Shaping a minibinder for a DUF1876 protein

The target is a DUF1876 domain-containing protein from Actinomycetes. The site of interest lies mostly across its beta strands, on a surface rich in histidine and threonine, and also takes in a loop and two acidic residues of a helix.

The target sequence is: MSTVHTWHVTLNVFDHEDGTAAHAVLTTGDGTVEGHGHARRNPHDLEVPEIGDEVAAARALHDLGVELLKLASRDIAAVQKQDVRLQR

The binder is a helical protein of 94 residues, which starts out as: SYLRALESLVREASEDLARTESGRRIKRFVSGFSLREKARAVAVFIIAAARDPGARSSYERFALAIIAGVEDPEARRELVRLAREELERYERSQ

Folding the sequences together gives this model.
Amino acid sequence: MSTVHTWHVTLNVFDHEDGTAAHAVLTTGDGTVEGHGHARRNPHDLEVPEIGDEVAAARALHDLGVELLKLASRDIAAVQKQDVRLQR
Amino acid sequence: SYLRALESLVREASEDLARTESGRRIKRFVSGFSLREKARAVAVFIIAAARDPGARSSYERFALAIIAGVEDPEARRELVRLAREELERYERSQ
């Protein structure tokens, strides 16, 4: 038997004088996980504004992935402690 | 209303929130923001909290941490004034 879980990620992208900041929120059935990213404005870079948005968003999603793994590591540790208790 | 949500967050803001791991991450996130840009972020997150119930607490905690991170009372009062201005502008556009 297989189950499909659908999760949602929302990105909020803030353009400001020194560059772009992005905030990512993953909503699961159990709660939320957040990530943050920045893209600094490079004075030598002739990039279009959308590229800064993409870089900041990508960094936020990467940071979100790191935070999700930290949560998974804590959940694994909690289950192992519970299993040891129940065996006693 | 959004304005009531802002008032509630201002009442809840404390220095203790700025010292949490979450609060420190948010302070770093907005560290390059002007006071007006911080106020806009607060307004955006208040609106997002109202529109996304599944992430409401995350958005509210984020907005709360921005407010708490502005420790100078005069700067905090100005932040709140600017955030109110942003929320009123948004409501007029609806």

Every structure and binding outcome here is computed, with nothing measured at the bench. Each step applies one or more changes to the best design so far, the incumbent, and is judged against it.

Were the binder to carry A48Q, how would it fare against the target? Likely far better than the starting design, which has no reliable predicted binding mode. With glutamine in this position on helix 4, the binder settles onto the strands and hydrogen bonds to target N12. The amide plausibly supplies a polar partner that alanine cannot. This design becomes the incumbent.

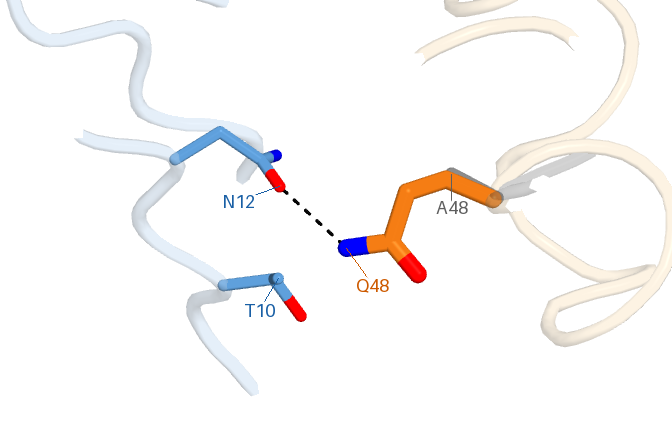
Binder change A48Q is shown near target T10 and N12, with the old side chain gray, the new one orange and the target residues blue. Dashes in these pictures mark polar contacts in a single prediction; only those that persist from model to model count as bonds in the text.

What is the effect of R25Y+F33N on binding? Strongly negative, by prediction. In the incumbent, R25 on helix 3 rests against target H36 and forms salt bridges with target D63 and E67, while the binder's loop residue F33 covers target F14, H16 and A21. The variant has no dependable placement. A charge and an aromatic ring go together, so neither loss can take the blame alone.

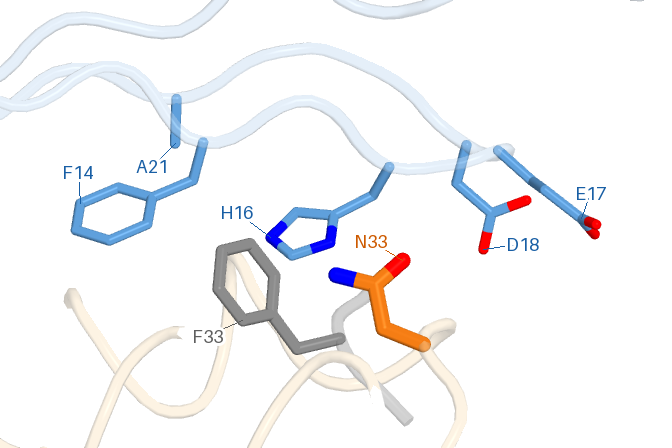
Binder change F33N is shown with target F14, H16, E17, D18 and A21.

Does F29Y leave binding better or worse? Far worse, the prediction says. F29 on binder helix 3 nestles among target F14, A21, A22, H23 and H36, with a backbone hydrogen bond to target H38. Tyrosine adds only a hydroxyl, yet no convincing complex forms, which suggests a snug pocket with no room for a polar tip.

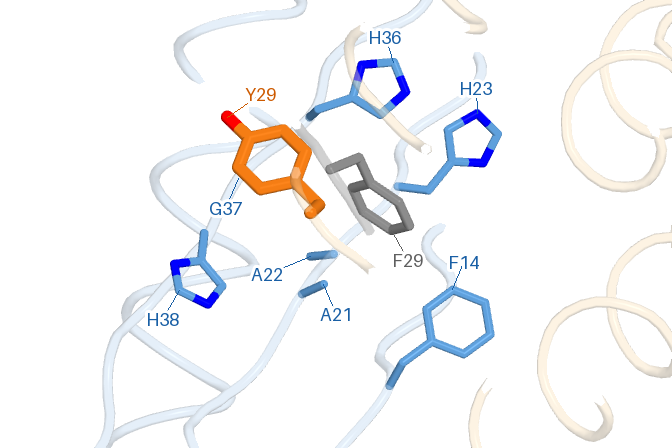
Binder change F29Y is shown among target F14, A21, H23, H36 and H38.

How would the binder fare with D52N? Likely on par with the incumbent. This loop position only grazes target T10, as either aspartate or asparagine, so its charge seems to matter little. Binder Q48 trades its hydrogen bond to target N12 for simple packing, and the change is not kept.

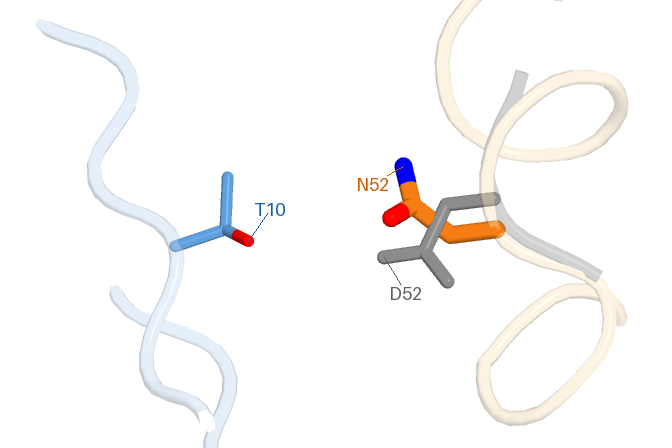
Binder change D52N is shown beside target T10.

What does V44Y do to binding? The predicted effect is strongly negative. V44 on binder helix 4 sits against target F14, a natural pairing of a small hydrophobic group with a ring. With tyrosine the binder can no longer be placed reliably, perhaps because the larger side chain holds the helix away from the strands.

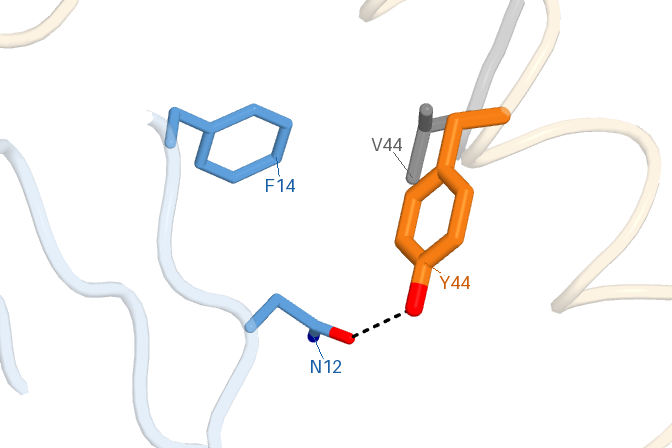
Binder change V44Y is shown with target N12 and F14.

Is the binder better or worse off with G54A? Neither, as predicted binding looks about equal. Glycine and alanine in this binder loop both just brush target T27 and T32. The added methyl seems to find nothing to grip or collide with, and the incumbent stays.

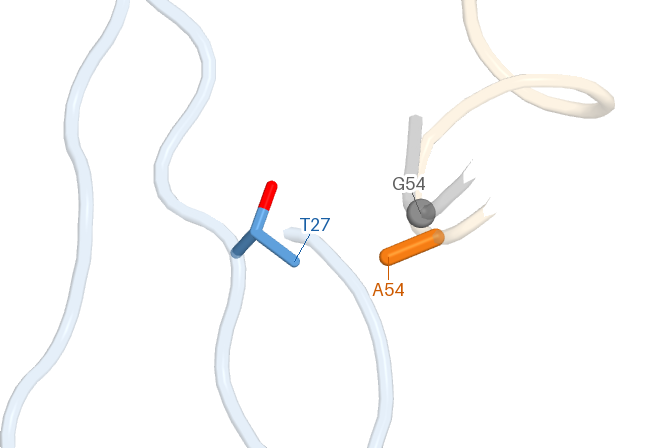
Binder change G54A is shown near target T27.

Were the binder to carry F29Q+F62H, how would it compare? Likely far worse. Binder F29 gives up the ring that sits between target F14, H23 and H36, and F62 on helix 5, which also leans on target H23 and H36, becomes smaller and more polar. No trustworthy binding mode remains. The earlier sensitivity of position 29 makes it a suspect, but this step cannot separate the changes.

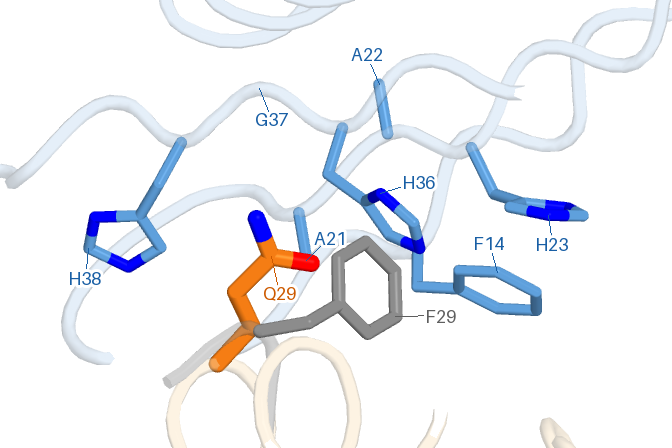
Binder change F29Q is shown among target F14, A21, H23, H36 and H38.

What is the effect of R25W+G32S? Negative, as computed. Tryptophan at binder position 25 still lies against target H36 but cannot replace the salt bridges to target D63 and E67. Binder loop position 32 skims target H16 and D18 before and after. The lost charge pairing is the likelier cause, though it is not tested alone.

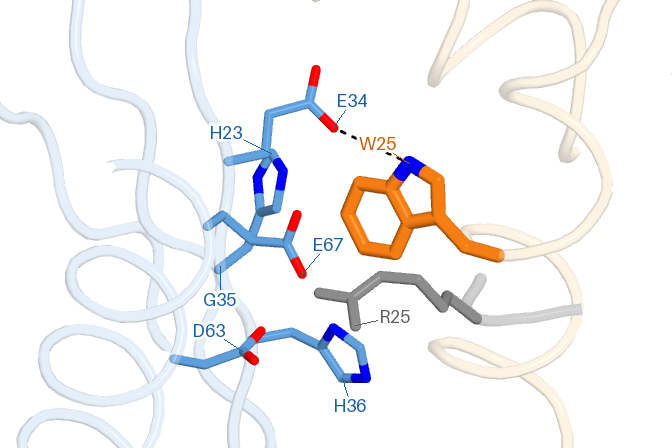
Binder change R25W is shown with target H36, D63, E67 and their neighbors.

Does G32N help or hurt? Neither, with modeled binding about level. Asparagine, like glycine, makes only glancing contact with target H16 and D18, and it is not carried forward. This tolerance for a larger side chain supports the inference that R25W caused the previous drop.

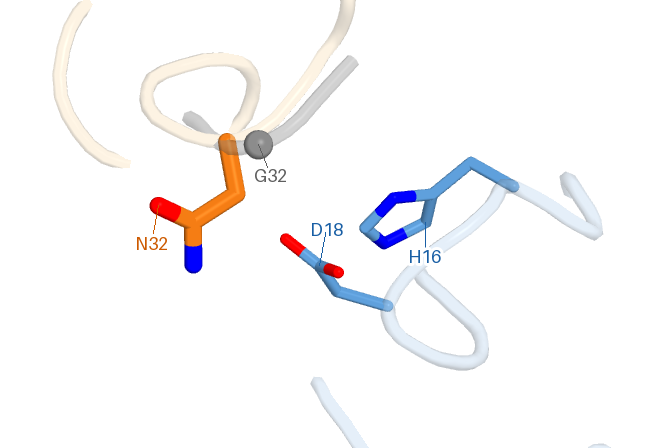
Binder change G32N is shown near target H16 and D18.

How would a binder with V44F fare? Likely worse than the incumbent. The new ring reaches target N12 as well as F14, but binder A41 loses touch with target F14 and binder Q48 loses its hydrogen bond to target N12. A new hydrogen bond from binder R25 to target H36 does not make up the difference. As with tyrosine, bulk here appears to unsettle helix 4.

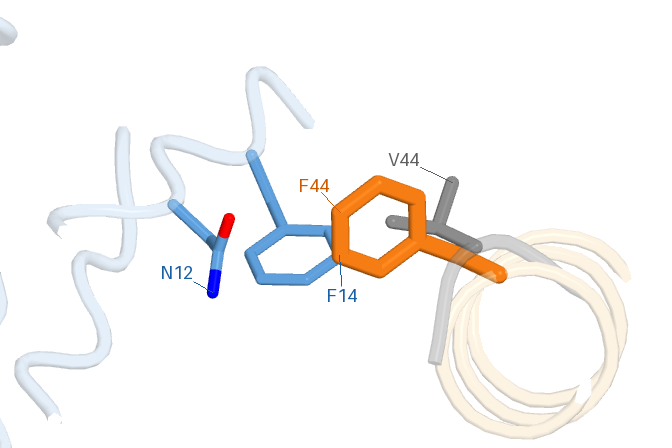
Binder change V44F is shown with target N12 and F14.

What effect does Y59R have? A neutral one, by prediction. Y59 on binder helix 5 hydrogen bonds to target N12 and lies over target H23 and V25. Arginine keeps the V25 contact and bonds to target T10 instead. Binder S22, I26 and F62 gain contacts with target E34, H23 and V25 respectively, while binder F45, S58 and R61 lose theirs with target F14, T32 and E34. The trades seem to cancel, and tyrosine stays.

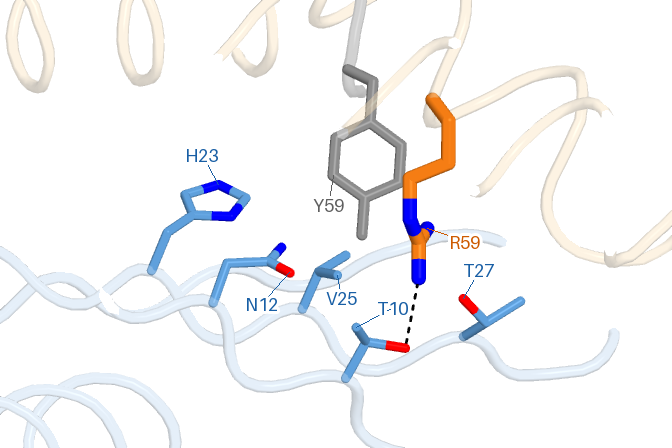
Binder change Y59R is shown with target T10, N12, H23, V25 and T27.

Does Q48H+S58K leave binding better or worse? Far worse, according to the prediction. In the incumbent, Q48 hydrogen bonds to target N12, and S58 on helix 5 does so to target T32. The variant finds no well-defined seat. Histidine may miss the geometry of the amide, or lysine may be too long for the space, and the pair leaves that open.

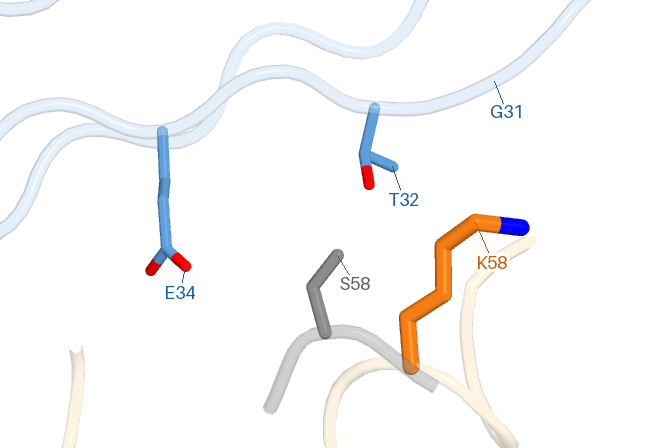
Binder change S58K is shown with target G31, T32 and E34.

Were the binder to carry F33T+E37L, how would it do? Likely far worse. Threonine lacks the ring that spans target F14, H16 and A21. Leucine replaces a glutamate on binder helix 4 that touches target H16 and hydrogen bonds to the backbone of target E17. The modeled complex becomes unreliable, and either change could contribute.

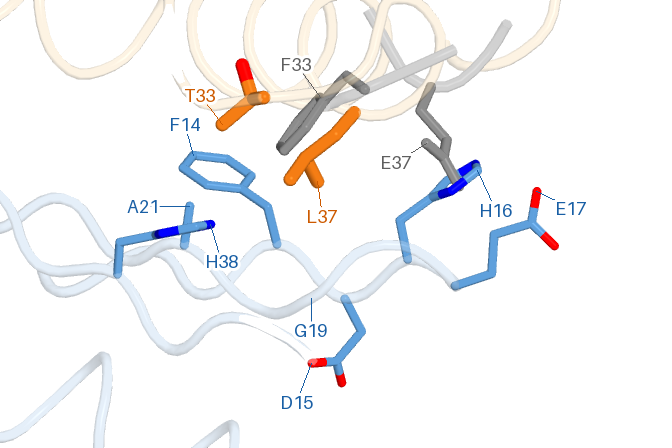
Binder changes F33T+E37L are shown with target F14, H16, E17, A21 and their neighbors.

What is the effect of F33A alone? Strongly negative, as computed. Cutting the side chain back to a methyl removes the surface that meets target F14, H16 and A21, and the binder has no clear docking position. Losing this ring could therefore be enough to explain both earlier pairs that replaced it.

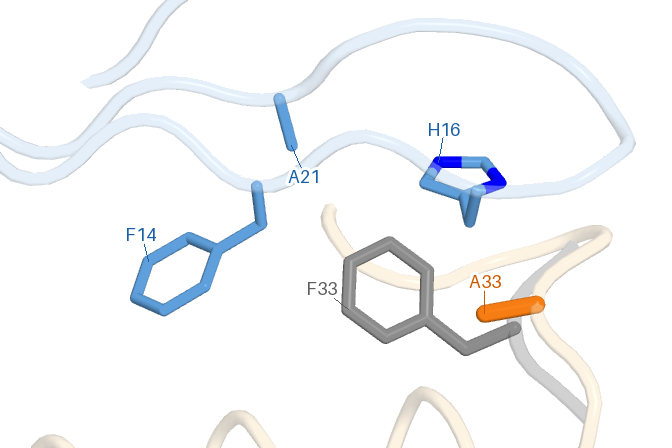
Binder change F33A is shown with target F14, H16 and A21.

Is binding better or worse with F45A? Better, the prediction says. F45 on binder helix 4 contacts target N12, F14 and H23, whereas alanine makes no lasting contact. Its neighbor V44, however, now reaches target N12. The contacts do not fully explain the gain, though removing a large ring may let the helix sit more comfortably. F45A joins A48Q in the incumbent.

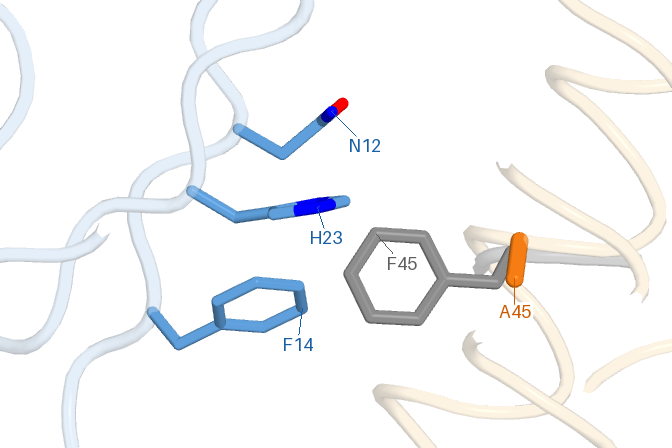
Binder change F45A is shown with target N12, F14 and H23.

How would the binder fare with D52Q+S58A? Likely better than the incumbent. Binder D52 only brushes target T27, while the longer glutamine hydrogen bonds to target T10. Alanine at binder position 58 stays against target T32 but gives up serine's hydrogen bonds to target T32 and E34. Binder Q48 and Y59 also lose their bonds to target N12. The new T10 link may outweigh these losses, but neither change is isolated. Both are carried forward.

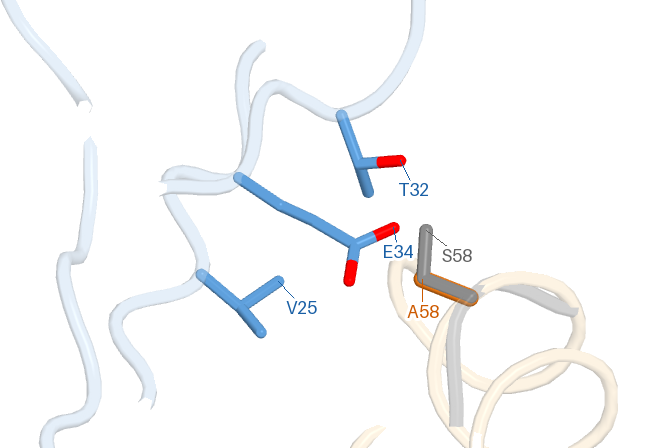
Binder change S58A is shown with target V25, T32 and E34.

What does F33L do to binding? The expected effect is strongly negative. Leucine in this binder loop still touches target H16 but no longer reaches target F14 or A21. Being hydrophobic is apparently not enough, and the patch seems to need the breadth of a flat ring.

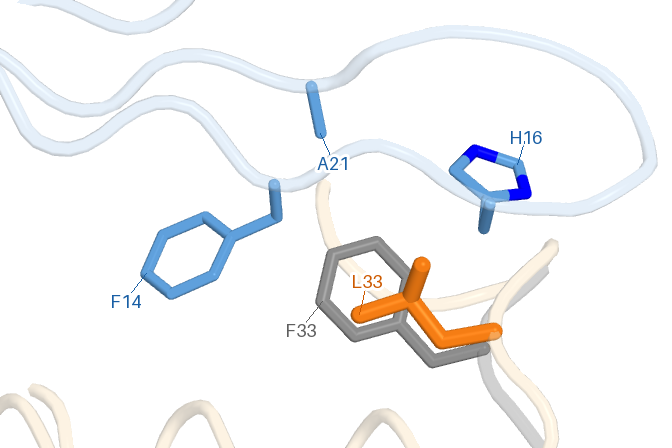
Binder change F33L is shown with target F14, H16 and A21.

Does Y2L+E37D help or hurt? Neither, as predicted binding looks about equal. Position 2 on binder helix 1 has no stable contact with the target either way. Aspartate at position 37 rests on target H16 as glutamate does, and binder G32 gains a backbone hydrogen bond to that histidine. The incumbent stays.

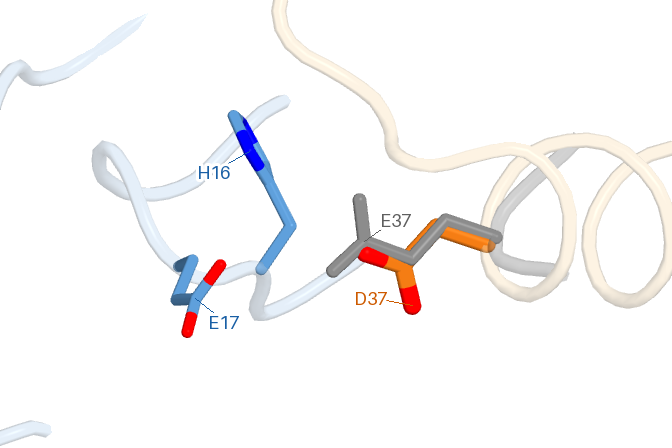
Binder change E37D is shown with target H16 and E17.

Were the binder to carry E37Y, how would it compare? Likely on par with the incumbent. Where glutamate touches only target H16, tyrosine spreads over target F14, D15, H16 and E17 and hydrogen bonds to the D15 backbone. Binder G32 and S34 add backbone hydrogen bonds to target H16 and E17, and binder R25 meets target H36. The contacts do not explain why this brings no gain, and the change is not kept.

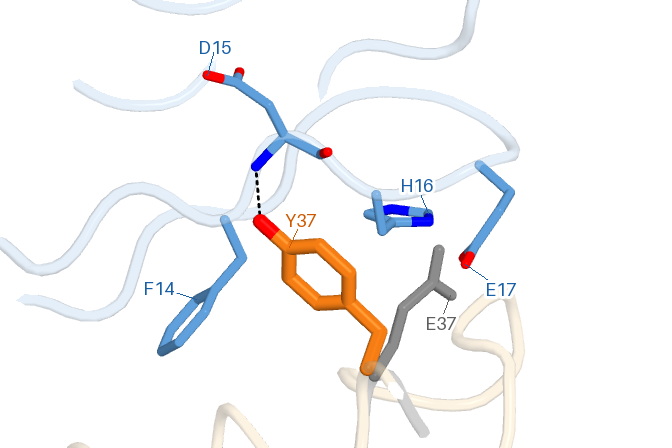
Binder change E37Y is shown with target F14, D15, H16 and E17.

The best design overall carries F45A+A48Q+D52Q+S58A. It has a confidently modeled interface and is predicted to bind far better than the start.

Its sequence is: SYLRALESLVREASEDLARTESGRRIKRFVSGFSLREKARAVAVAIIQAARQPGARSAYERFALAIIAGVEDPEARRELVRLAREELERYERSQ

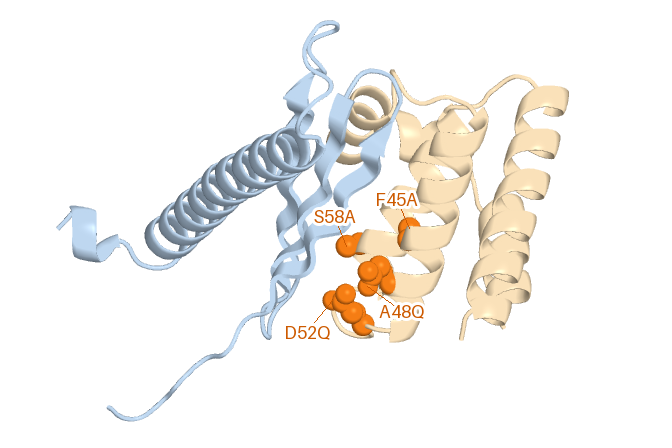
The final complex is shown with the target pale blue, the binder pale orange and the side chains that differ from the start as orange spheres.

So what does this target want? The predictions favor phenylalanine at binder positions 29 and 33, the first among target F14, A21, A22, H23, H36 and H38, the second across target F14, H16 and A21. They also appear to favor arginine at 25, opposite target D63 and E67. On binder helix 4, small side chains suit the surface around target N12 and F14, as in A41, V44 and A45.

Glutamine is favored over alanine at binder position 48, although its bond to target N12 does not persist in the final model. Binder Q52, reaching target T10, and A58, against target T32, are favored as a pair. Binder helix 5 completes the interface with Y59 over target H23 and V25, F62 on target H23 and R61 paired with target E34, though none of these is shown to be essential.

The predictions argue against adding a hydroxyl at binder position 29, swapping the ring at 33 for a smaller side chain, or placing bulky aromatics at 44 or 45. Binder positions 32, 37, 54 and 59 accept some variation, but extra contacts there bring no predicted advantage.